# Mutational analysis of a minibinder against a PTS transporter EIIB subunit

The starting design is a helical minibinder of 94 residues with no confidently predicted position on its target, the PTS transporter subunit EIIB from Glaesserella parasuis. All structures and binding outcomes described here are computed rather than measured.

Target sequence: MAPKIITALGGAENIEYLDFCLTRLRVQLKSKDKIDRKGLKAFGAAEVVQIVENNVHVIFGTKSESYANAINAILKKYLECLN

Starting design: PSLKEIKKEVKKGVKELKKKKDKYPTIFKGAKEALDVVNAVENGEDKKDIKKMMIAAMKKLSKGDGYEAQMEYPDTLFKLMSLLADAKEVTKSQ

The two are predicted to dock like this:
């Protein structure tokens, strides 16, 4: 699931920062315009909320922590290849 | 993971993407380039050249053939990218 969520957020290069809280992913993006909102809902997001500028929350409910941890593991390896 | 294990898993990814090489030629080429990176690491090739090859393979695997390919092979493509990162870590130990 995590690779699909990364792709729907515009790919690893579009994600500046991602963490979670109780019910949501909190994502800082380079461009919110690259989000596939319908894809995120198809993957189980109840809603995609723009907070300010390119800061977006994705409401995954109780799966948010496991998704954030899996996504951040992938992003870490991606960045390691580029450095 | 050992370099031998990395190579084995990269070969599995190449075989998987070969099934759709005509539809998704760019990610297939990226997977073959990932195997070339692992072989270059195994052969002790220059670290600067290995990094250049790794970036080229990473670009193809992460963006190649567009959104459709990324959604059809999400796990295979991210595993290949993870294996490239593991191979880079081996070069740092040398």
């Amino acid at each position: 699931m995590a690779p699909k969520i990364i792709t729907a957020l515009g790919g690893a290069e579009n994600i500046e920062y991602l963490d979670f809280c109780l019910t949501r992913l909190r994502v800082q993006l380079k461009s919110k315009d690259k989000i596939d909102r319908k894809g995120l809902k198809a993957f189980g997001a109840a809603e995609v909320v723009q907070i300010v500028e390119n800061n977006v929350h994705v409401i995954f409910g109780t799966k948010s922590e496991s998704y954030a941890n899996a996504i951040n593991a992938i992003l870490k390896k991606y960045l390691e290849c580029l450095n | 993971p050992s370099l031998k294990e990395i190579k084995k898993e990269v070969k599995k990814g190449v075989k998987e993407l070969k099934k759709k090489k005509d539809k998704y030629p760019t990610i297939f080429k990226g997977a073959k380039e990932a195997l070339d990176v692992v072989n270059a690491v195994e052969n002790g090739e220059d670290k600067k050249d290995i990094k250049k090859m790794m970036i080229a393979a990473m670009k193809k695997l992460s963006k190649g053939d567009g959104y459709e390919a990324q959604m059809e092979y999400p796990d295979t493509l991210f595993k290949l990218m993870s294996l490239l990162a593991d191979a880079k870590e081996v070069t740092k130990s040398q």

Mutations are always in the binder. Each variant is built on and compared with the reference, the best design up to that point.

## 1. Q70H

If Q70H were made, binding would probably be compromised. Neither glutamine nor histidine at this position in binder helix 4 yields a reliable pose, so no contact can explain the decline. Q70 stays.

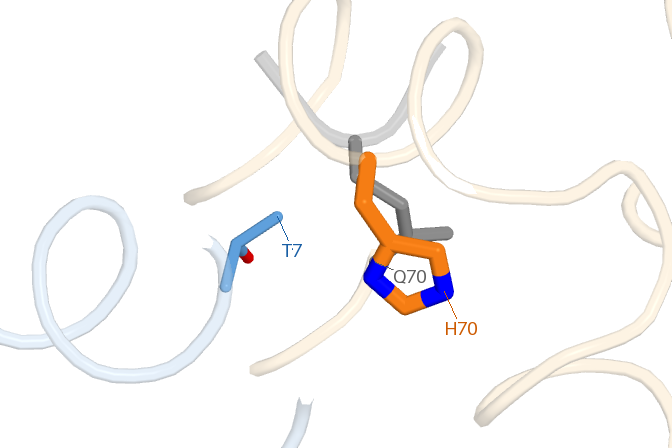
Q70H near target T7, with the old side chain in gray, the new one in orange and the target in blue. These views use one predicted model apiece and draw its polar contacts as dashes; a bond that most other predictions lack is treated as absent in the text.

## 2. Q70Y

In terms of predicted binding, Q70Y is a step backward. The larger aromatic ring also leaves the binder's placement unresolved, and the starting design remains the reference.

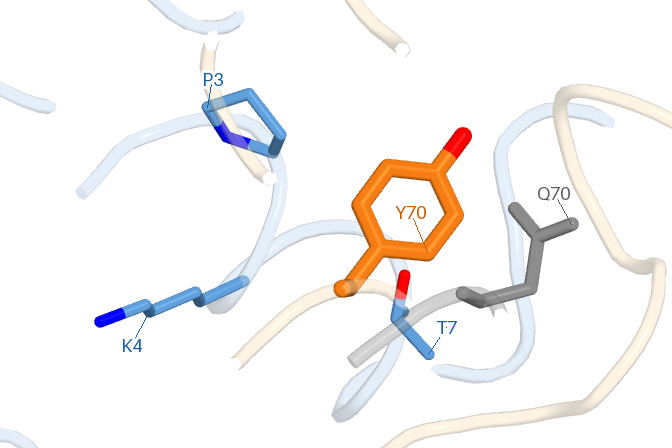
Q70Y with target P3, K4 and T7.

## 3. F78Y

For the F78Y variant, the modelled strength of binding grows sharply. A defined pose now emerges, with binder Y78, in helix 4, resting against target P3, I6, A12 and I74 and hydrogen bonding to the backbone of A12. Tyrosine appears to suit this site because its ring covers a nonpolar patch while its hydroxyl finds a polar partner. F78Y is carried forward.

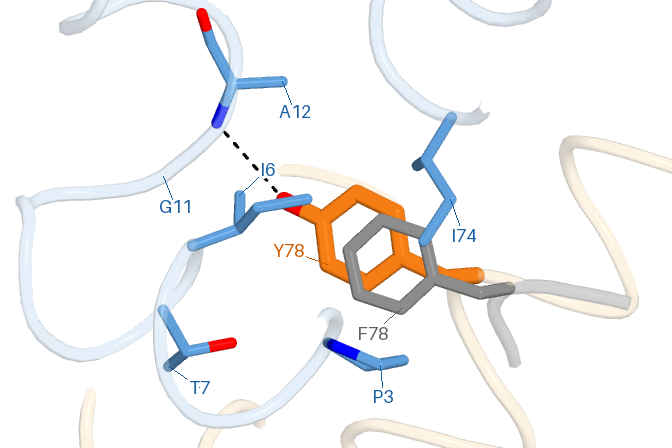
F78Y with target P3, I6, T7, G11, A12 and I74.

## 4. V90I

Against the reference, the V90I variant wins on predicted affinity. Neither side chain at this helix 4 position makes lasting contact with the target. Binder E89, however, no longer lies close to target E80, so the gain may come indirectly from reduced repulsion between the two negative charges. V90I is retained.

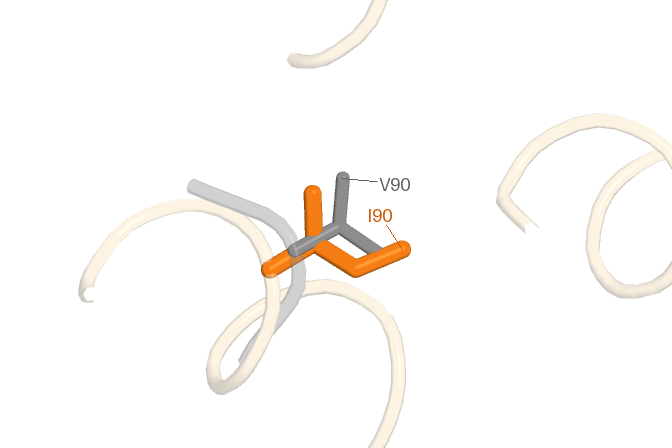
V90I, with no target residue near enough to be drawn.

## 5. Y78F

Y78F is predicted to be strongly unfavorable for binding. Phenylalanine still meets target P3, I6 and I74, but both the hydrogen bond and the packing with A12 disappear. A new contact between binder M58 and target L82 does not compensate. Because this reversal removes only the hydroxyl, it supports a role for that group as an anchor. The tyrosine is kept.

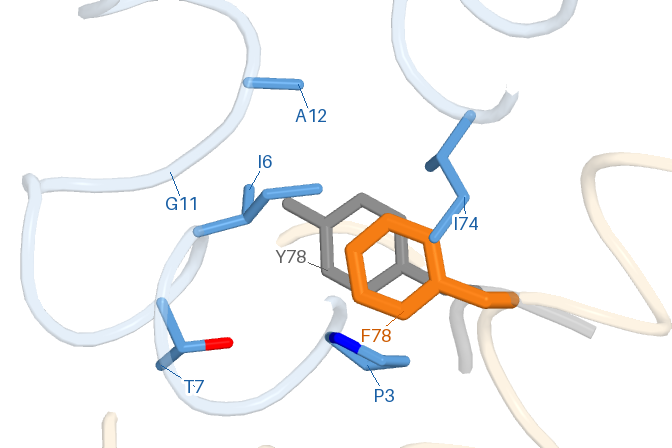
Y78F with target P3, I6, T7, G11, A12 and I74.

## 6. M54R+S82A

If M54R+S82A were introduced, binding would probably improve. In binder helix 3, R54 preserves methionine's packing against target C81 and adds a hydrogen bond to its backbone. Arginine plausibly suits this end of the target's last helix, where backbone carbonyls tend to be exposed. In binder helix 4, S82 hydrogen bonds to target K77, whereas A82 only grazes it. The contributions of the two mutations cannot be separated, and both enter the reference.

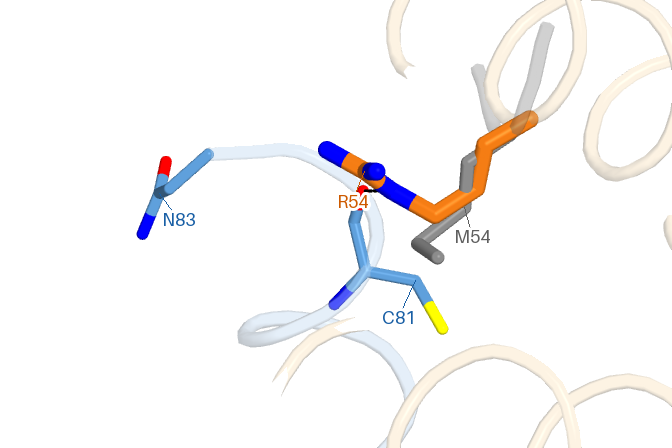
M54R with target C81 and N83.

## 7. Y67V

In terms of computed binding, Y67V is a step down from the reference. Y67, in binder helix 4, lies against target T7 and D36 and hydrogen bonds to D36. Valine keeps no steady contact, presumably because it lacks both the reach and the hydroxyl. Binder M71 also loses its contact with target A8. Y67 stays.

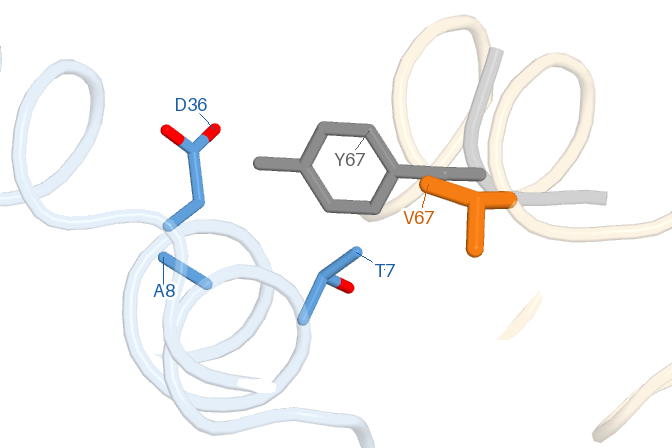
Y67V with target T7, A8 and D36.

## 8. S62L

For the S62L variant, predicted binding weakens. Leucine, in binder helix 3, packs against the target's own Y78, which serine only brushes, and binder M81 gains contacts with target K77 and C81. The added contacts do not explain the decline, and they show that more packing need not mean a better design. S62 is kept.

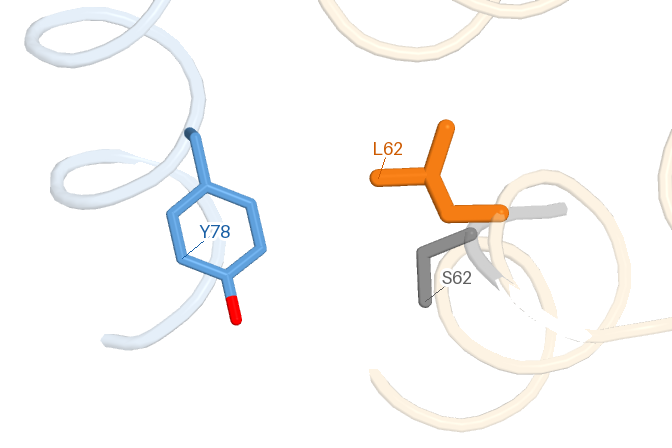
S62L with target Y78.

## 9. M58V+Y78M

Against the reference, the M58V+Y78M variant loses heavily on predicted affinity. V58, in binder helix 3, touches target Y78 and C81 just as methionine does. Binder M78 reaches target P3, I6 and I74 but loses the packing and hydrogen bond with A12. Elsewhere, binder I55 gains contact with target L82, and binder S62 with target Y78.

The loss at A12 echoes Y78F and makes the missing tyrosine a likely cause, although M58V may also contribute. Neither mutation is adopted.

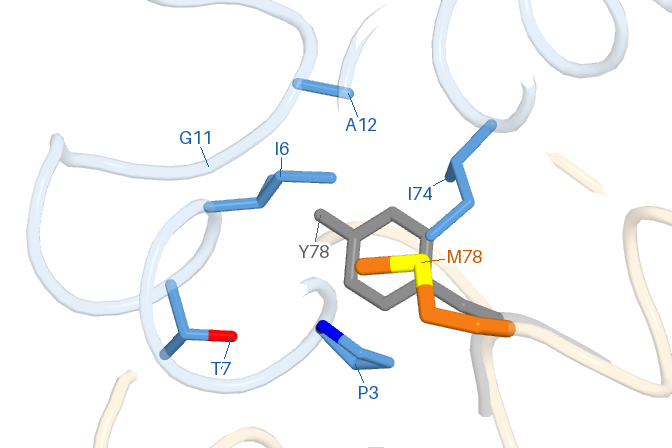
Y78M with target P3, I6, T7, G11, A12 and I74.

## 10. R54E

R54E is expected to be highly unfavorable for binding. Arginine packs against target C81 and hydrogen bonds to its backbone, whereas with glutamate the complex has no dependable pose. A carboxylate cannot donate that bond and may be repelled by the partial negative charge at the helix end. Since uncharged methionine supports a pose, repulsion seems likelier than the lost bond alone. R54 remains.

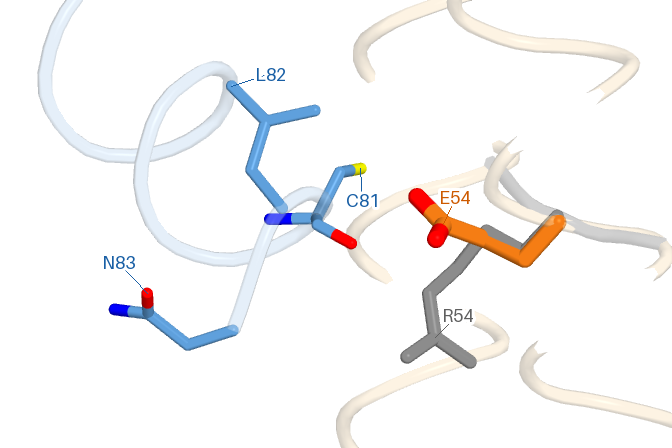
R54E laid onto the earlier design's pose, with target C81, L82 and N83.

## 11. A85Y

If A85Y were made, binding would probably be little changed. Alanine, in binder helix 4, contacts target K77, and tyrosine extends this packing to E80, which binder K88 now also touches. However, binder D86 loses its salt bridge with target K77, and K88 its hydrogen bond to the backbone of target N83. The gains and losses may roughly cancel. A85 stays.

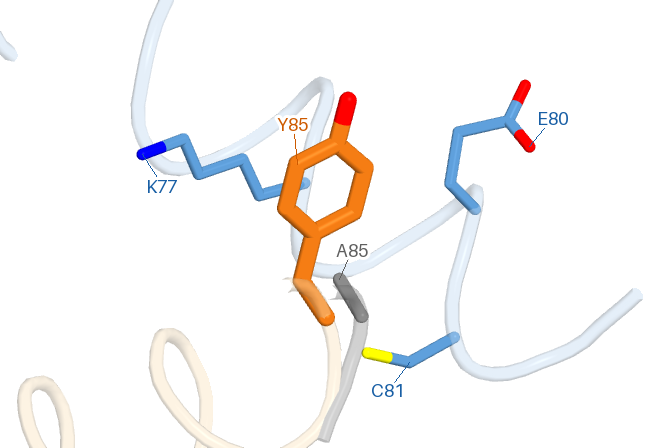
A85Y with target K77, E80 and C81.

## 12. P74W

In terms of modelled binding, P74W is a large step backward. Both residues, in binder helix 4, sit against target P3 and K4. With tryptophan, however, binder Y78 loses its hydrogen bond and packing with target A12, and binder M81 loses contact with target Y78, while binder I55 gains target L82. The bulky ring may shift the helix enough to loosen the tyrosine anchor one turn away. The mutation is dropped.

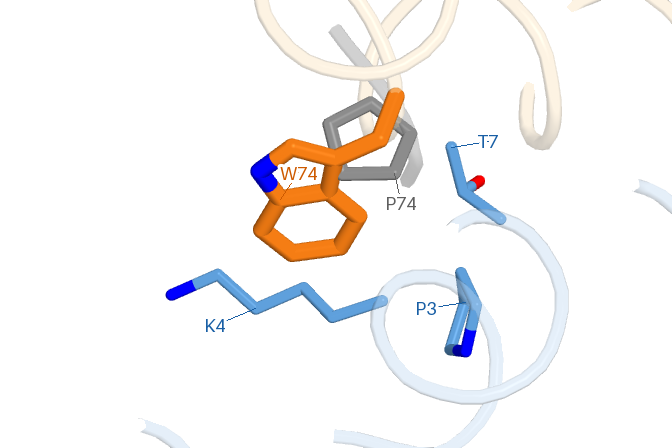
P74W with target P3, K4 and T7.

## 13. P74A

For the P74A variant, the predicted strength of binding increases. Alanine touches the same target residues as proline, P3 and K4, so the contacts alone do not account for the gain. It may fit this close approach while relieving the distortion that proline imposes on a helix. P74A joins the reference.

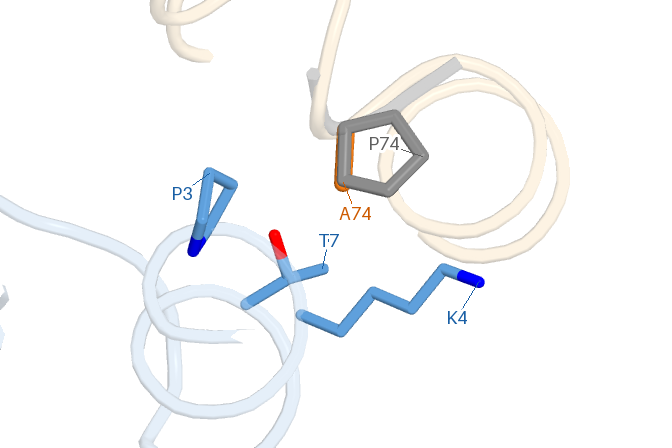
P74A with target P3, K4 and T7.

## 14. A74S

Against the reference, the A74S variant roughly ties on predicted affinity. Serine keeps the contact with target P3 but not K4, while binder A82 now packs against target K77. Taken with the proline and tryptophan results, this suggests that the position favors a small residue that leaves the backbone unstrained, and tolerates some polarity. A74 is kept.

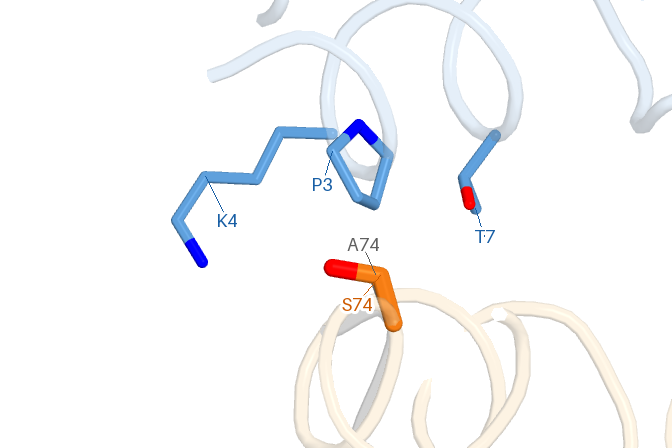
A74S with target P3, K4 and T7.

## 15. L84Y

L84Y is computed to be very unfavorable for binding. Leucine, in binder helix 4, makes only glancing contact with target C81, whereas tyrosine packs against it. This does not explain the loss, although the larger, more polar side chain might disturb the binder's own packing. L84 stays.

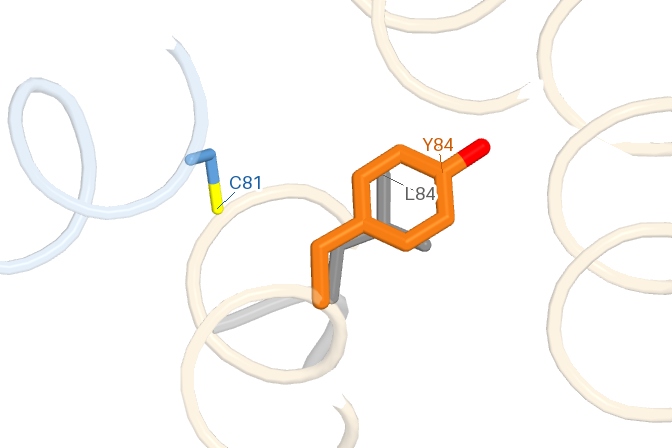
L84Y with target C81.

## 16. D75W

If D75W were made, binding would probably be severely compromised. Aspartate, in binder helix 4, only skims target P3 and K4, yet with tryptophan no reliable pose is found. Crowding or the loss of a negative charge near K4 could be responsible, but the contacts cannot decide between them. D75 is retained.

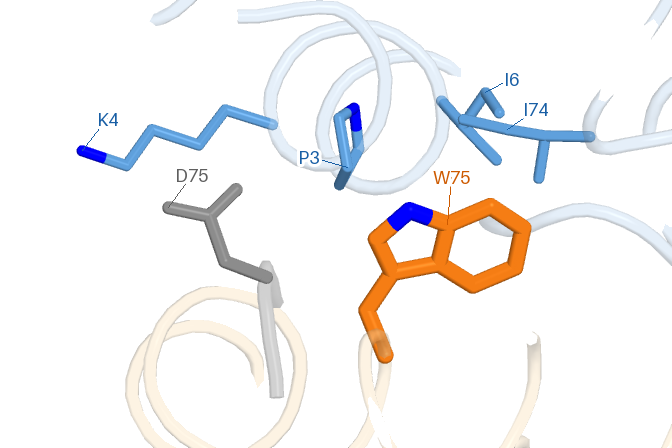
D75W laid onto the earlier design's pose, with target P3, K4, I6 and I74.

## Final design and what the target favors

The best design is variant 13, which carries M54R+P74A+F78Y+S82A+V90I. It has a confidently modelled interface and is predicted to bind far better than the starting design.

Final design: PSLKEIKKEVKKGVKELKKKKDKYPTIFKGAKEALDVVNAVENGEDKKDIKKMRIAAMKKLSKGDGYEAQMEYADTLYKLMALLADAKEITKSQ

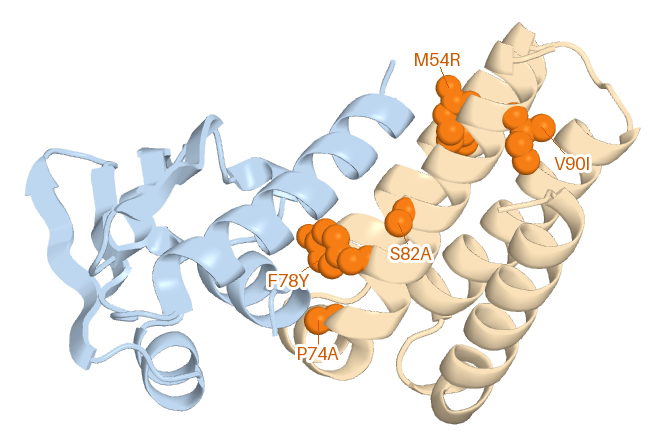
The whole final complex, with the target in pale blue, the binder in pale orange and the side chains that differ from the start as orange spheres.

Above all, the predictions favor tyrosine at binder position 78, with its ring on target P3, I6 and I74 and its hydroxyl bonded to the A12 backbone. Nearby, they favor a small residue at binder position 74, against target P3 and K4, and tyrosine at 67, reaching target T7 and D36. Binder M71 covers target K4, T7, A8 and F43, and binder K63 pairs with target E13, though neither is varied here.

Along the target's last helix, the favored design combines nonpolar packing with polar bonds. Binder M58 and M81 meet target Y78, and binder A85 and D86 engage target K77, the latter through a salt bridge. Binder R54 hydrogen bonds to the backbone of target C81 and N83, and binder K88 to that of E80 and N83, consistent with a preference for long, positively charged donors at this end. Isoleucine is preferred to valine at binder position 90 despite making no steady contact.

The predictions argue against losing either contacting tyrosine, placing glutamate at binder position 54, or enlarging binder positions 62, 74, 75 and 84 with the bulky residues tried here, even where the extra bulk adds contacts.